The target is the phosphohistidine phosphatase SixA from Alteromonadales.

Target sequence: MQIYIMRHGQAEMMAYSDAERNLTDIGREESELMAKYLLKQKVSFDAVLISPYVRAQQTWESVSPFFEGITNIQTLPCLTPSGSARDTVDEIFALQAQGLKSILIVSHLPLVGYIVGELAPAAGVPAFSTSAVGHISLNDEDGFAQLLSLTTVPQIII

Starting minibinder sequence: SRLRELLAKLERLIRFLARRGADPLTVRRLESMYRAAVVVARRGEANPEYLRSAEKIARILARAVRRFMRENGLEEYARRVLGV

All structures here are computed, and every effect on binding is a prediction drawn from them rather than a measurement.

## Trial 1: Arg67Trp

The binder change Arg67Trp ranks far lower than the starting design, which remains the reference. Arg67, on helix 3, forms a salt bridge with target Asp142, whereas the variant cannot be placed reliably on the target. Tryptophan removes the charge and adds a large, rigid ring, which may be hard to accommodate beside this target loop.

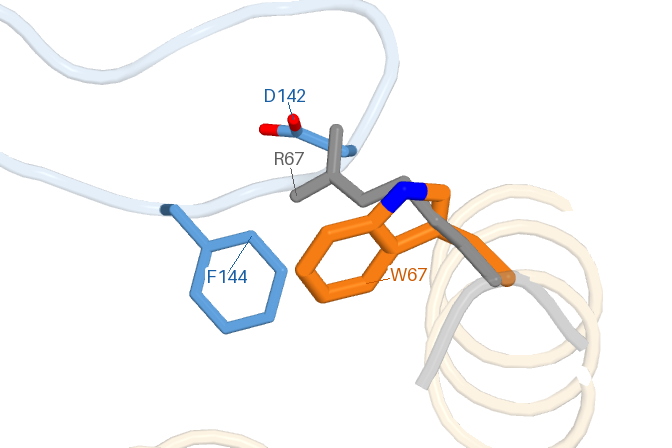
Binder change Arg67Trp beside target Asp142 and Phe144, with the old side chain gray, the new one orange and target residues blue, as in all close-ups. The close-ups each come from a single predicted structure, whose polar contacts are dashed; some don't hold up in repeat predictions, and the text doesn't count them.

## Trial 2: Ser32Tyr

Ser32Tyr, on binder helix 2, is predicted to destabilize the complex greatly and is dropped. The serine hydrogen-bonds to target Glu118; with tyrosine, no dependable binding geometry emerges. Both carry a hydroxyl, but tyrosine holds it much farther from the backbone, probably too far to preserve that bond.

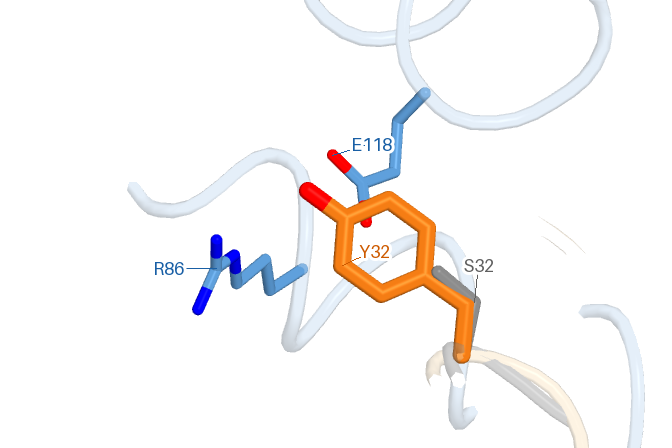
Ser32Tyr near target Arg86 and Glu118, with the variant superimposed on the earlier design's pose.

## Trial 3: Ser53Arg

Ser53Arg gives a far poorer predicted binder, so serine stays. This helix 3 residue only grazes target Ala97 and Gln98, leaving little contact to lose. The long, charged arginine may itself be the difficulty, although the variant's placement is too uncertain to show how.

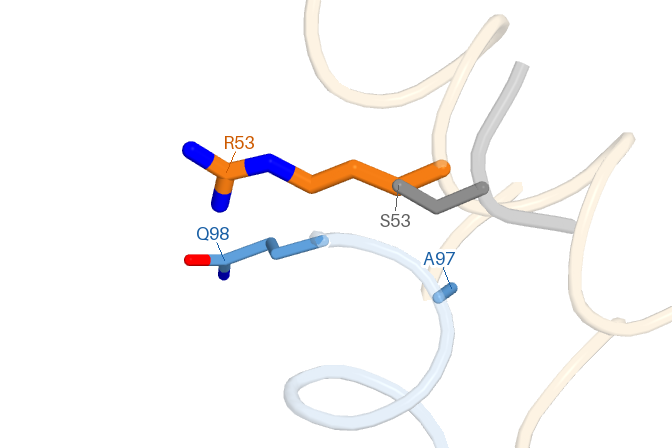
Ser53Arg with target Ala97 and Gln98.

## Trial 4: Tyr50Phe and Ala64Lys

Together, Tyr50Phe and Ala64Lys rank far worse than the reference, and neither is kept. On binder helix 3, Tyr50 makes marginal contact with target Gln98, while Ala64 rests against target Asp142 and Phe144. The variant has no trustworthy bound arrangement. Lysine could crowd the space that alanine occupies, but the effects of the two changes cannot be separated.

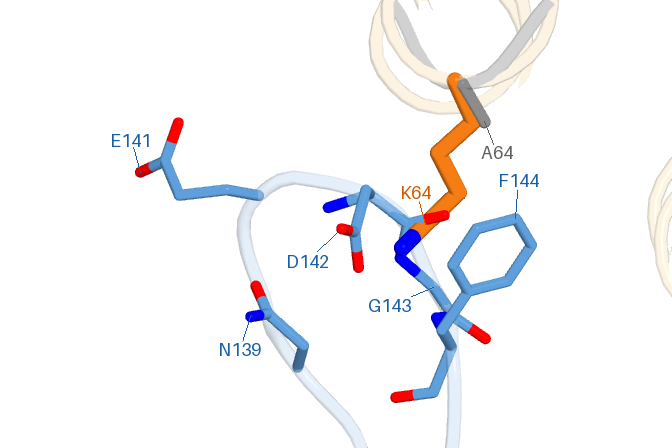
Ala64Lys near target Glu141, Asp142 and Phe144, with the variant overlaid on the earlier design's pose.

## Trial 5: Met33Gln

Met33Gln is predicted to stabilize the complex, and the variant becomes the reference. Methionine on binder helix 2 lies against target Phe93 and Gly143. Glutamine retains the Phe93 contact and adds a hydrogen bond to the backbone of target Asp142, although binder Lys56 loses its bond to the backbone of target Ala97. A side chain of similar length with a polar tip seems to suit a site bordered by an aromatic ring and accessible loop backbone.

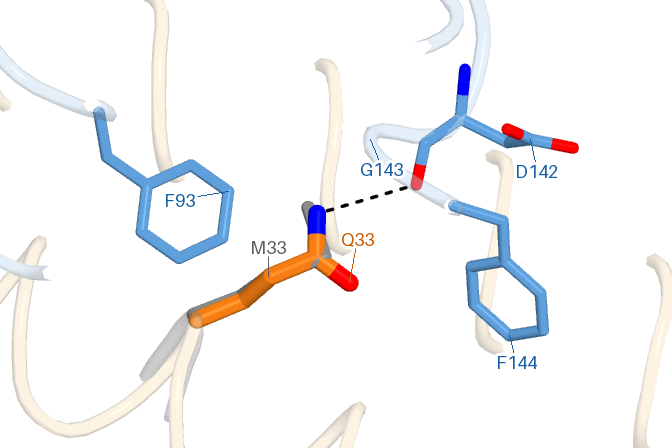
Met33Gln among target Phe93, Asp142, Gly143 and Phe144.

## Trial 6: Ser32Asn and Lys56Met

With Ser32Asn and Lys56Met, the design ranks far lower, and both are discarded. In the reference, binder Ser32 hydrogen-bonds to target Glu118 and binder Lys56 leans on target Ala97. No reliable contacts can be assigned to the variant. Asparagine alters hydrogen-bond geometry and methionine removes a positive charge facing an acidic target, so either or both could be responsible.

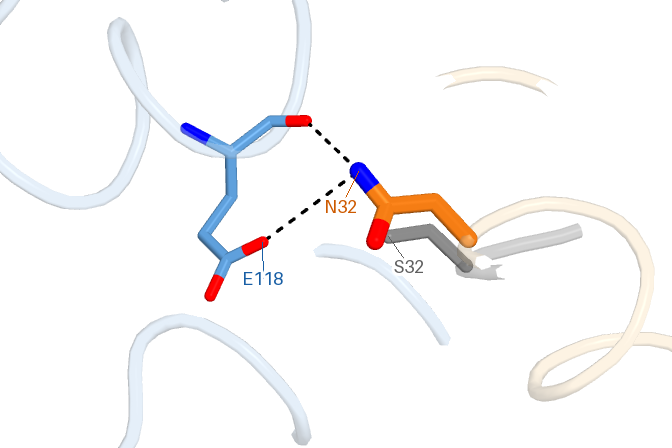
Ser32Asn next to target Glu118.

## Trial 7: Gln33Ser

Gln33Ser is predicted to destabilize the complex severely, and glutamine is retained. Binder Gln33 reaches both target Phe93 and the backbone of target Asp142, whereas the serine variant finds no well-defined position. Polarity alone appears insufficient here: serine is probably too short to provide the packing that both methionine and glutamine supply.

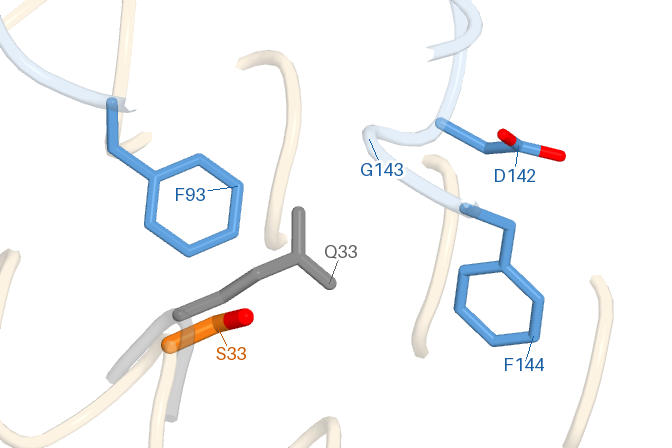
Gln33Ser near target Phe93 and Asp142, with the variant placed on the earlier design's pose.

## Trial 8: Arg63Asp

A far poorer predicted binder results from Arg63Asp, leaving the reference unchanged. Arg63, on binder helix 3, lies along target Glu141, pairs with its carboxylate and hydrogen-bonds to its backbone. The variant's binding mode is unresolved. Aspartate is shorter and oppositely charged, so it would be expected to forfeit these interactions and be repelled by the target's acidic Asp140, Glu141 and Asp142.

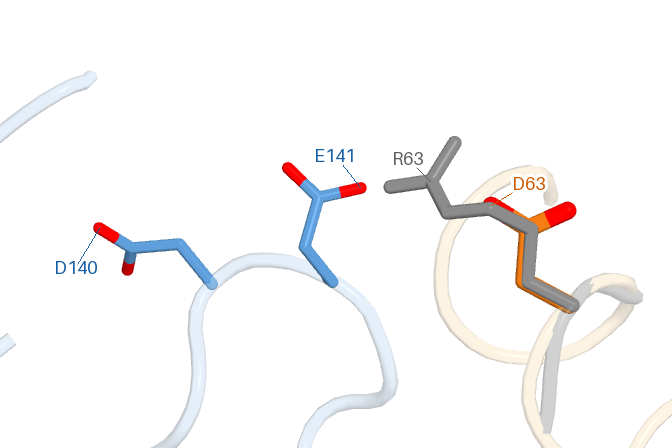
Arg63Asp beside target Asp140 and Glu141, with the variant superimposed on the earlier design's pose.

## Trial 9: Ala64Gly

Ala64Gly ranks higher and is carried forward with Met33Gln. Alanine sits against target Asp142 and Phe144, which glycine only brushes. Binder Arg67 gains packing against Phe144, while binder Gln33 loses its hydrogen bond to the Asp142 backbone. Glycine usually costs helix stability, but removing the methyl group may let helix 3 settle more comfortably against the target loop. That reading also fits the poor result of the pair containing Ala64Lys.

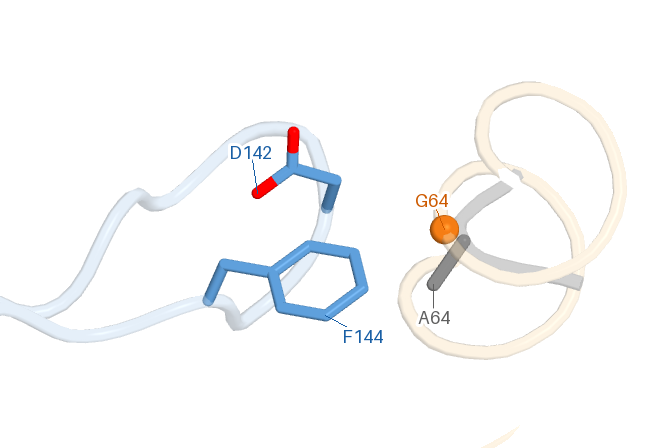
Ala64Gly facing target Asp142 and Phe144.

## Trial 10: Lys56Arg

Lys56Arg ranks worse than the reference and is not adopted. Both side chains are positive, and both contact target Ala97 from helix 3, so the local contacts do not explain the result. Farther along the helix, binder Arg67 loses its packing against target Phe144, which may reflect a small adjustment to the bulkier guanidinium group.

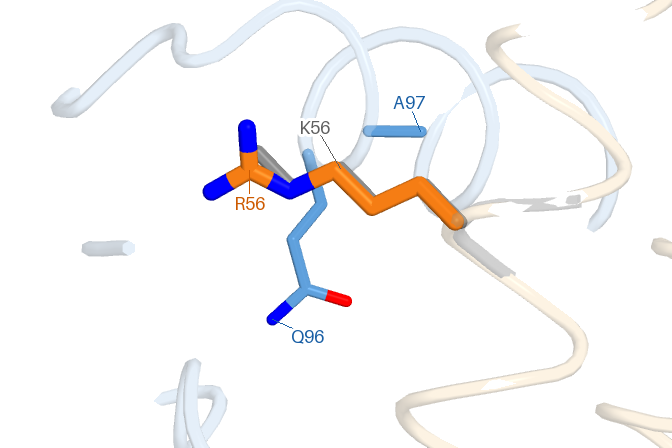
Lys56Arg alongside target Gln96 and Ala97.

## Trial 11: Ala36Arg and Arg67Phe

Combining Ala36Arg with Arg67Phe is predicted to destabilize the complex greatly, and the reference stands. Ala36, on binder helix 2, fits against target Asp90 and Phe93. Arginine keeps the Phe93 contact and hydrogen-bonds to target Gln96 and the Asp140 backbone. At binder position 67, phenylalanine gives up the salt bridge to target Asp142 and the packing on Phe144, making no persistent contact.

The binder also shifts. Its Gln33 gains packing and a backbone hydrogen bond at target Gly143, and its Val40 meets target Ala97. However, binder Thr26 leaves target Phe144, and binder Arg29 loses its contact with target Pro121 and its bond to the Gly143 backbone. The new bonds apparently fail to offset this rearrangement, which cannot be assigned to either change alone.

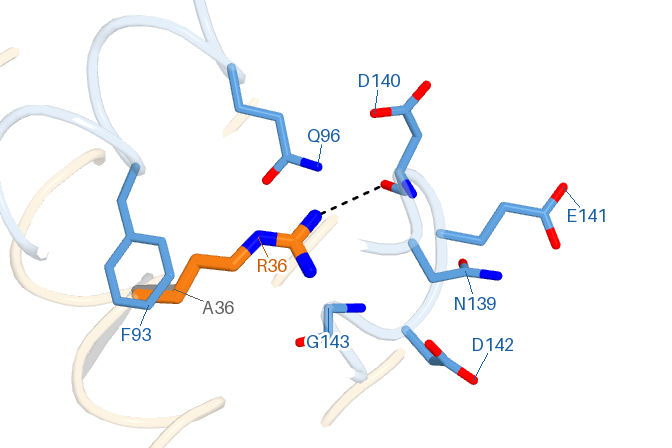
Ala36Arg near target Phe93, Gln96 and Asp140, with the old binder overlaid on the new pose.

## Trial 12: Arg29Gln

Arg29Gln yields a better predicted binder and joins the reference. On binder helix 2, arginine contacts target Phe93, Pro121, Gly143 and Phe144 and hydrogen-bonds to the Gly143 backbone. Glutamine stays against Pro121 and Phe144 but bonds instead to the backbone of target Leu119 and Ala145, and binder Leu25 gains contact with target Ala122. The shorter amide, able to both donate and accept hydrogen bonds, plausibly matches these backbone groups better.

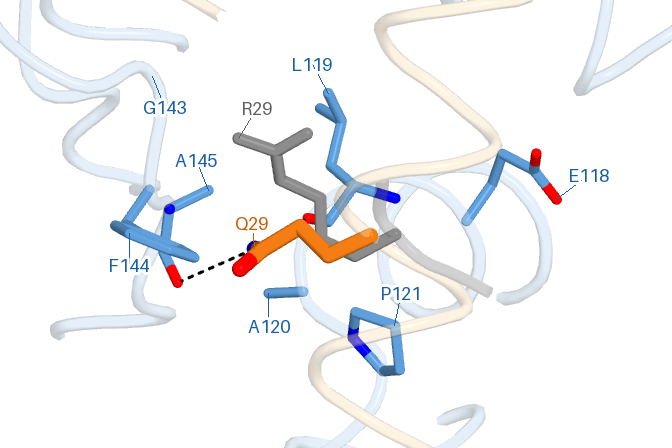
Arg29Gln among target Leu119, Pro121, Gly143, Phe144 and Ala145.

## Trial 13: Ser53Ile and Phe68Val

Ser53Ile and Phe68Val together rank better, and both helix 3 changes are carried forward. Where serine only skims target Ala97 and Gln98, isoleucine packs against Ala94 and Gln98. Valine rests on target Phe144, which the larger phenylalanine scarcely contacts. Binder Gln33 also gains hydrogen bonds to the backbone of target Asp142 and Gly143. Improved nonpolar packing at both sites may seat the helix better, but their individual contributions are unknown.

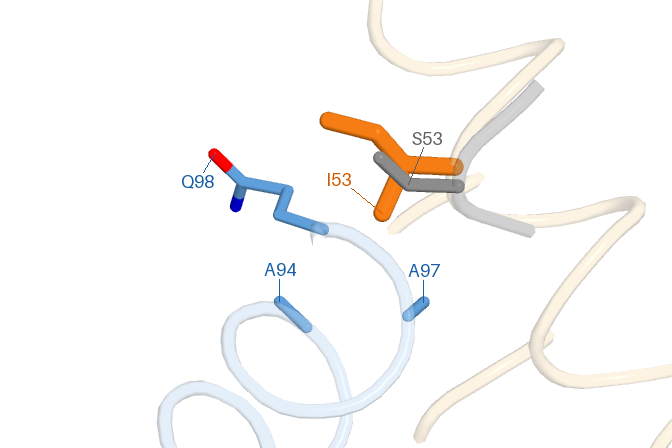
Ser53Ile with target Ala94, Ala97 and Gln98.

## Trial 14: Gln29Val

Gln29Val ranks about level with the reference, which keeps glutamine. Valine preserves the packing against target Pro121 and Phe144 but lacks the hydrogen bond to the Ala145 backbone, and binder Gln33 loses its bond to target Gly143. This suggests that the earlier gain from Arg29Gln owes more to a smaller, uncharged side chain than to the amide's hydrogen bonds.

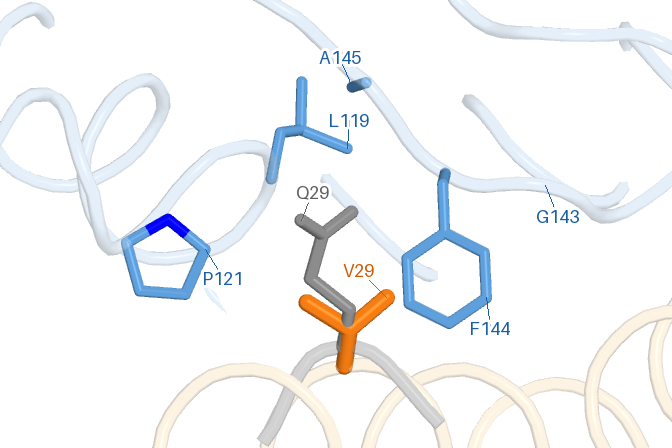
Gln29Val beside target Pro121, Phe144 and Ala145.

## Trial 15: Arg67Lys

Arg67Lys is predicted to leave the stability of the complex essentially unchanged, and arginine stays. Lysine maintains the salt bridge with target Asp142 but not the packing against Phe144. Elsewhere, the salt bridge between binder Arg35 and target Glu118 disappears. Neither lost contact seems critical in this reference.

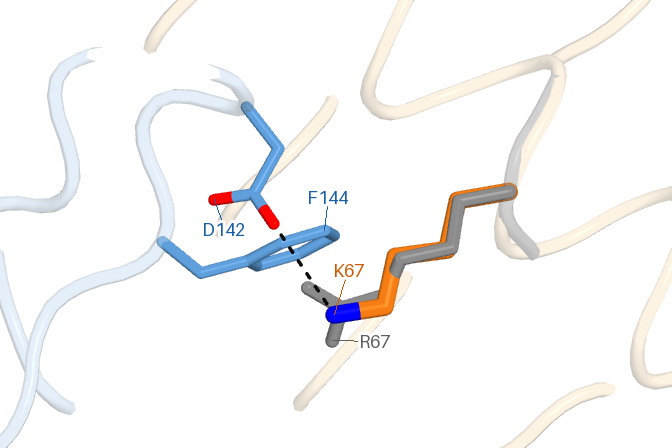
Arg67Lys near target Asp142 and Phe144.

## Trial 16: Ile60Thr

Ile60Thr gives a comparable predicted binder and is not carried forward. Isoleucine, on binder helix 3, contacts target Gln96 and Asp142, while threonine retains only Asp142. Both side chains are beta-branched, and these polar neighbors may accept a hydroxyl about as readily as the extra hydrocarbon.

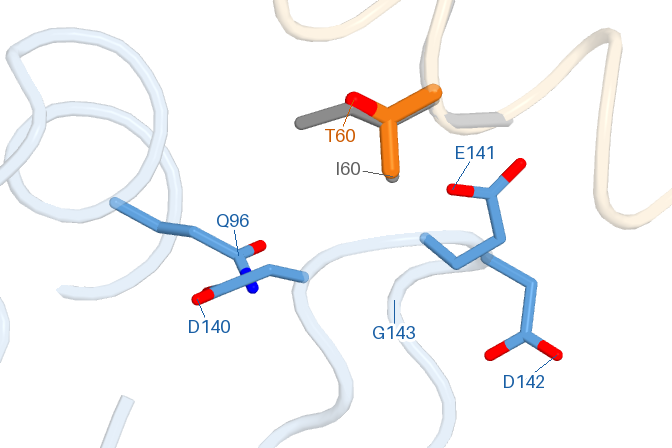
Ile60Thr with target Gln96 and the loop from Asp140 to Gly143.

## Trial 17: Arg67Leu

With Arg67Leu, the design ranks about the same, so the reference is retained. Leucine loses the salt bridge to target Asp142 and makes only glancing contact with that residue and Phe144. The charge therefore appears dispensable at this stage. Bulk may better explain the large penalty for Arg67Trp, although that trial uses the starting design, which could depend more on the salt bridge.

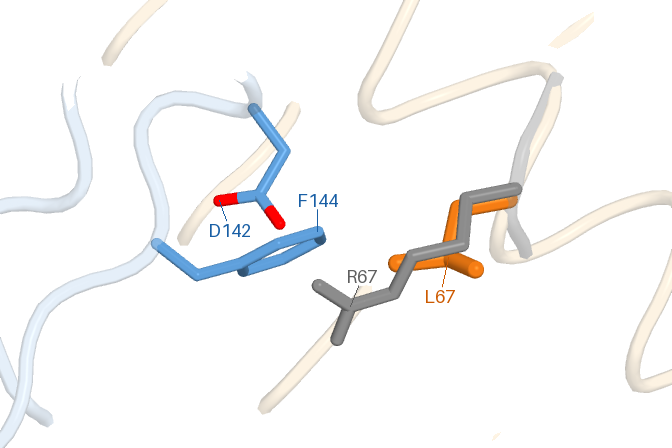
Arg67Leu opposite target Asp142 and Phe144.

## Trial 18: Arg35Tyr

Arg35Tyr ranks neither clearly higher nor lower and is not adopted. Arg35, on binder helix 2, forms a salt bridge with target Glu118 but also lies near the positive target Arg86. Tyrosine lightly touches target Arg86 and Asp90, and binder Ser32 loses its hydrogen bond to Glu118. Relief of charge repulsion may roughly balance the lost polar contacts.

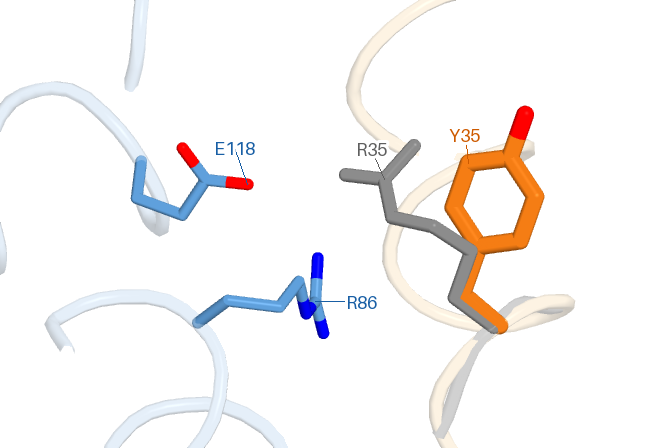
Arg35Tyr near target Arg86 and Glu118.

## Final design and target preferences

The best design is the reference from trial 13. It carries Arg29Gln, Met33Gln, Ser53Ile, Ala64Gly and Phe68Val, ranks far higher than the start and has a confidently predicted interface.

Final sequence: SRLRELLAKLERLIRFLARRGADPLTVRQLESQYRAAVVVARRGEANPEYLRIAEKIARILARGVRRVMRENGLEEYARRVLGV

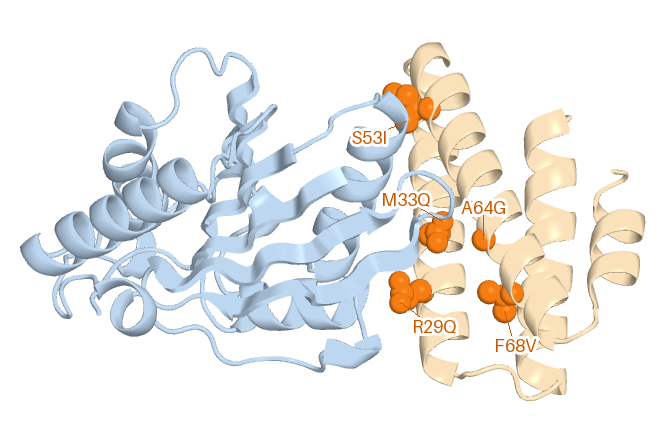
The whole final complex, with the target pale blue, the binder pale orange and side chains that differ from the start as orange spheres.

The predictions favor a pair of binder helices that cover target Phe93 and Phe144. Binder Gln33, Ala36 and Ile57 meet Phe93, while binder Thr26, Gln29, Leu30, Arg67 and Val68 surround Phe144. Position 33 does best with glutamine, long enough to pack and polar enough to bond to the loop backbone. Position 29 prefers a neutral residue smaller than arginine, and position 64 prefers glycine to alanine. Branched nonpolar side chains at 53 and 68 are favored as a pair.

Around this core, the predictions support keeping binder Arg63 against target Glu141, lysine rather than arginine at 56, and serine at 32, where small size may matter more than the hydrogen bond. Binder Arg43 pairs with target Glu91, though its importance is untested. There is room for tyrosine at binder position 35, threonine at 60, and lysine or leucine at 67.

The substitutions to avoid, on these predictions, are aspartate at 63, serine at 33, tyrosine at 32, arginine at 53 and tryptophan at 67. Long, charged residues at 36 and 64 and asparagine at 32 are also suspect, although that evidence comes only from paired changes.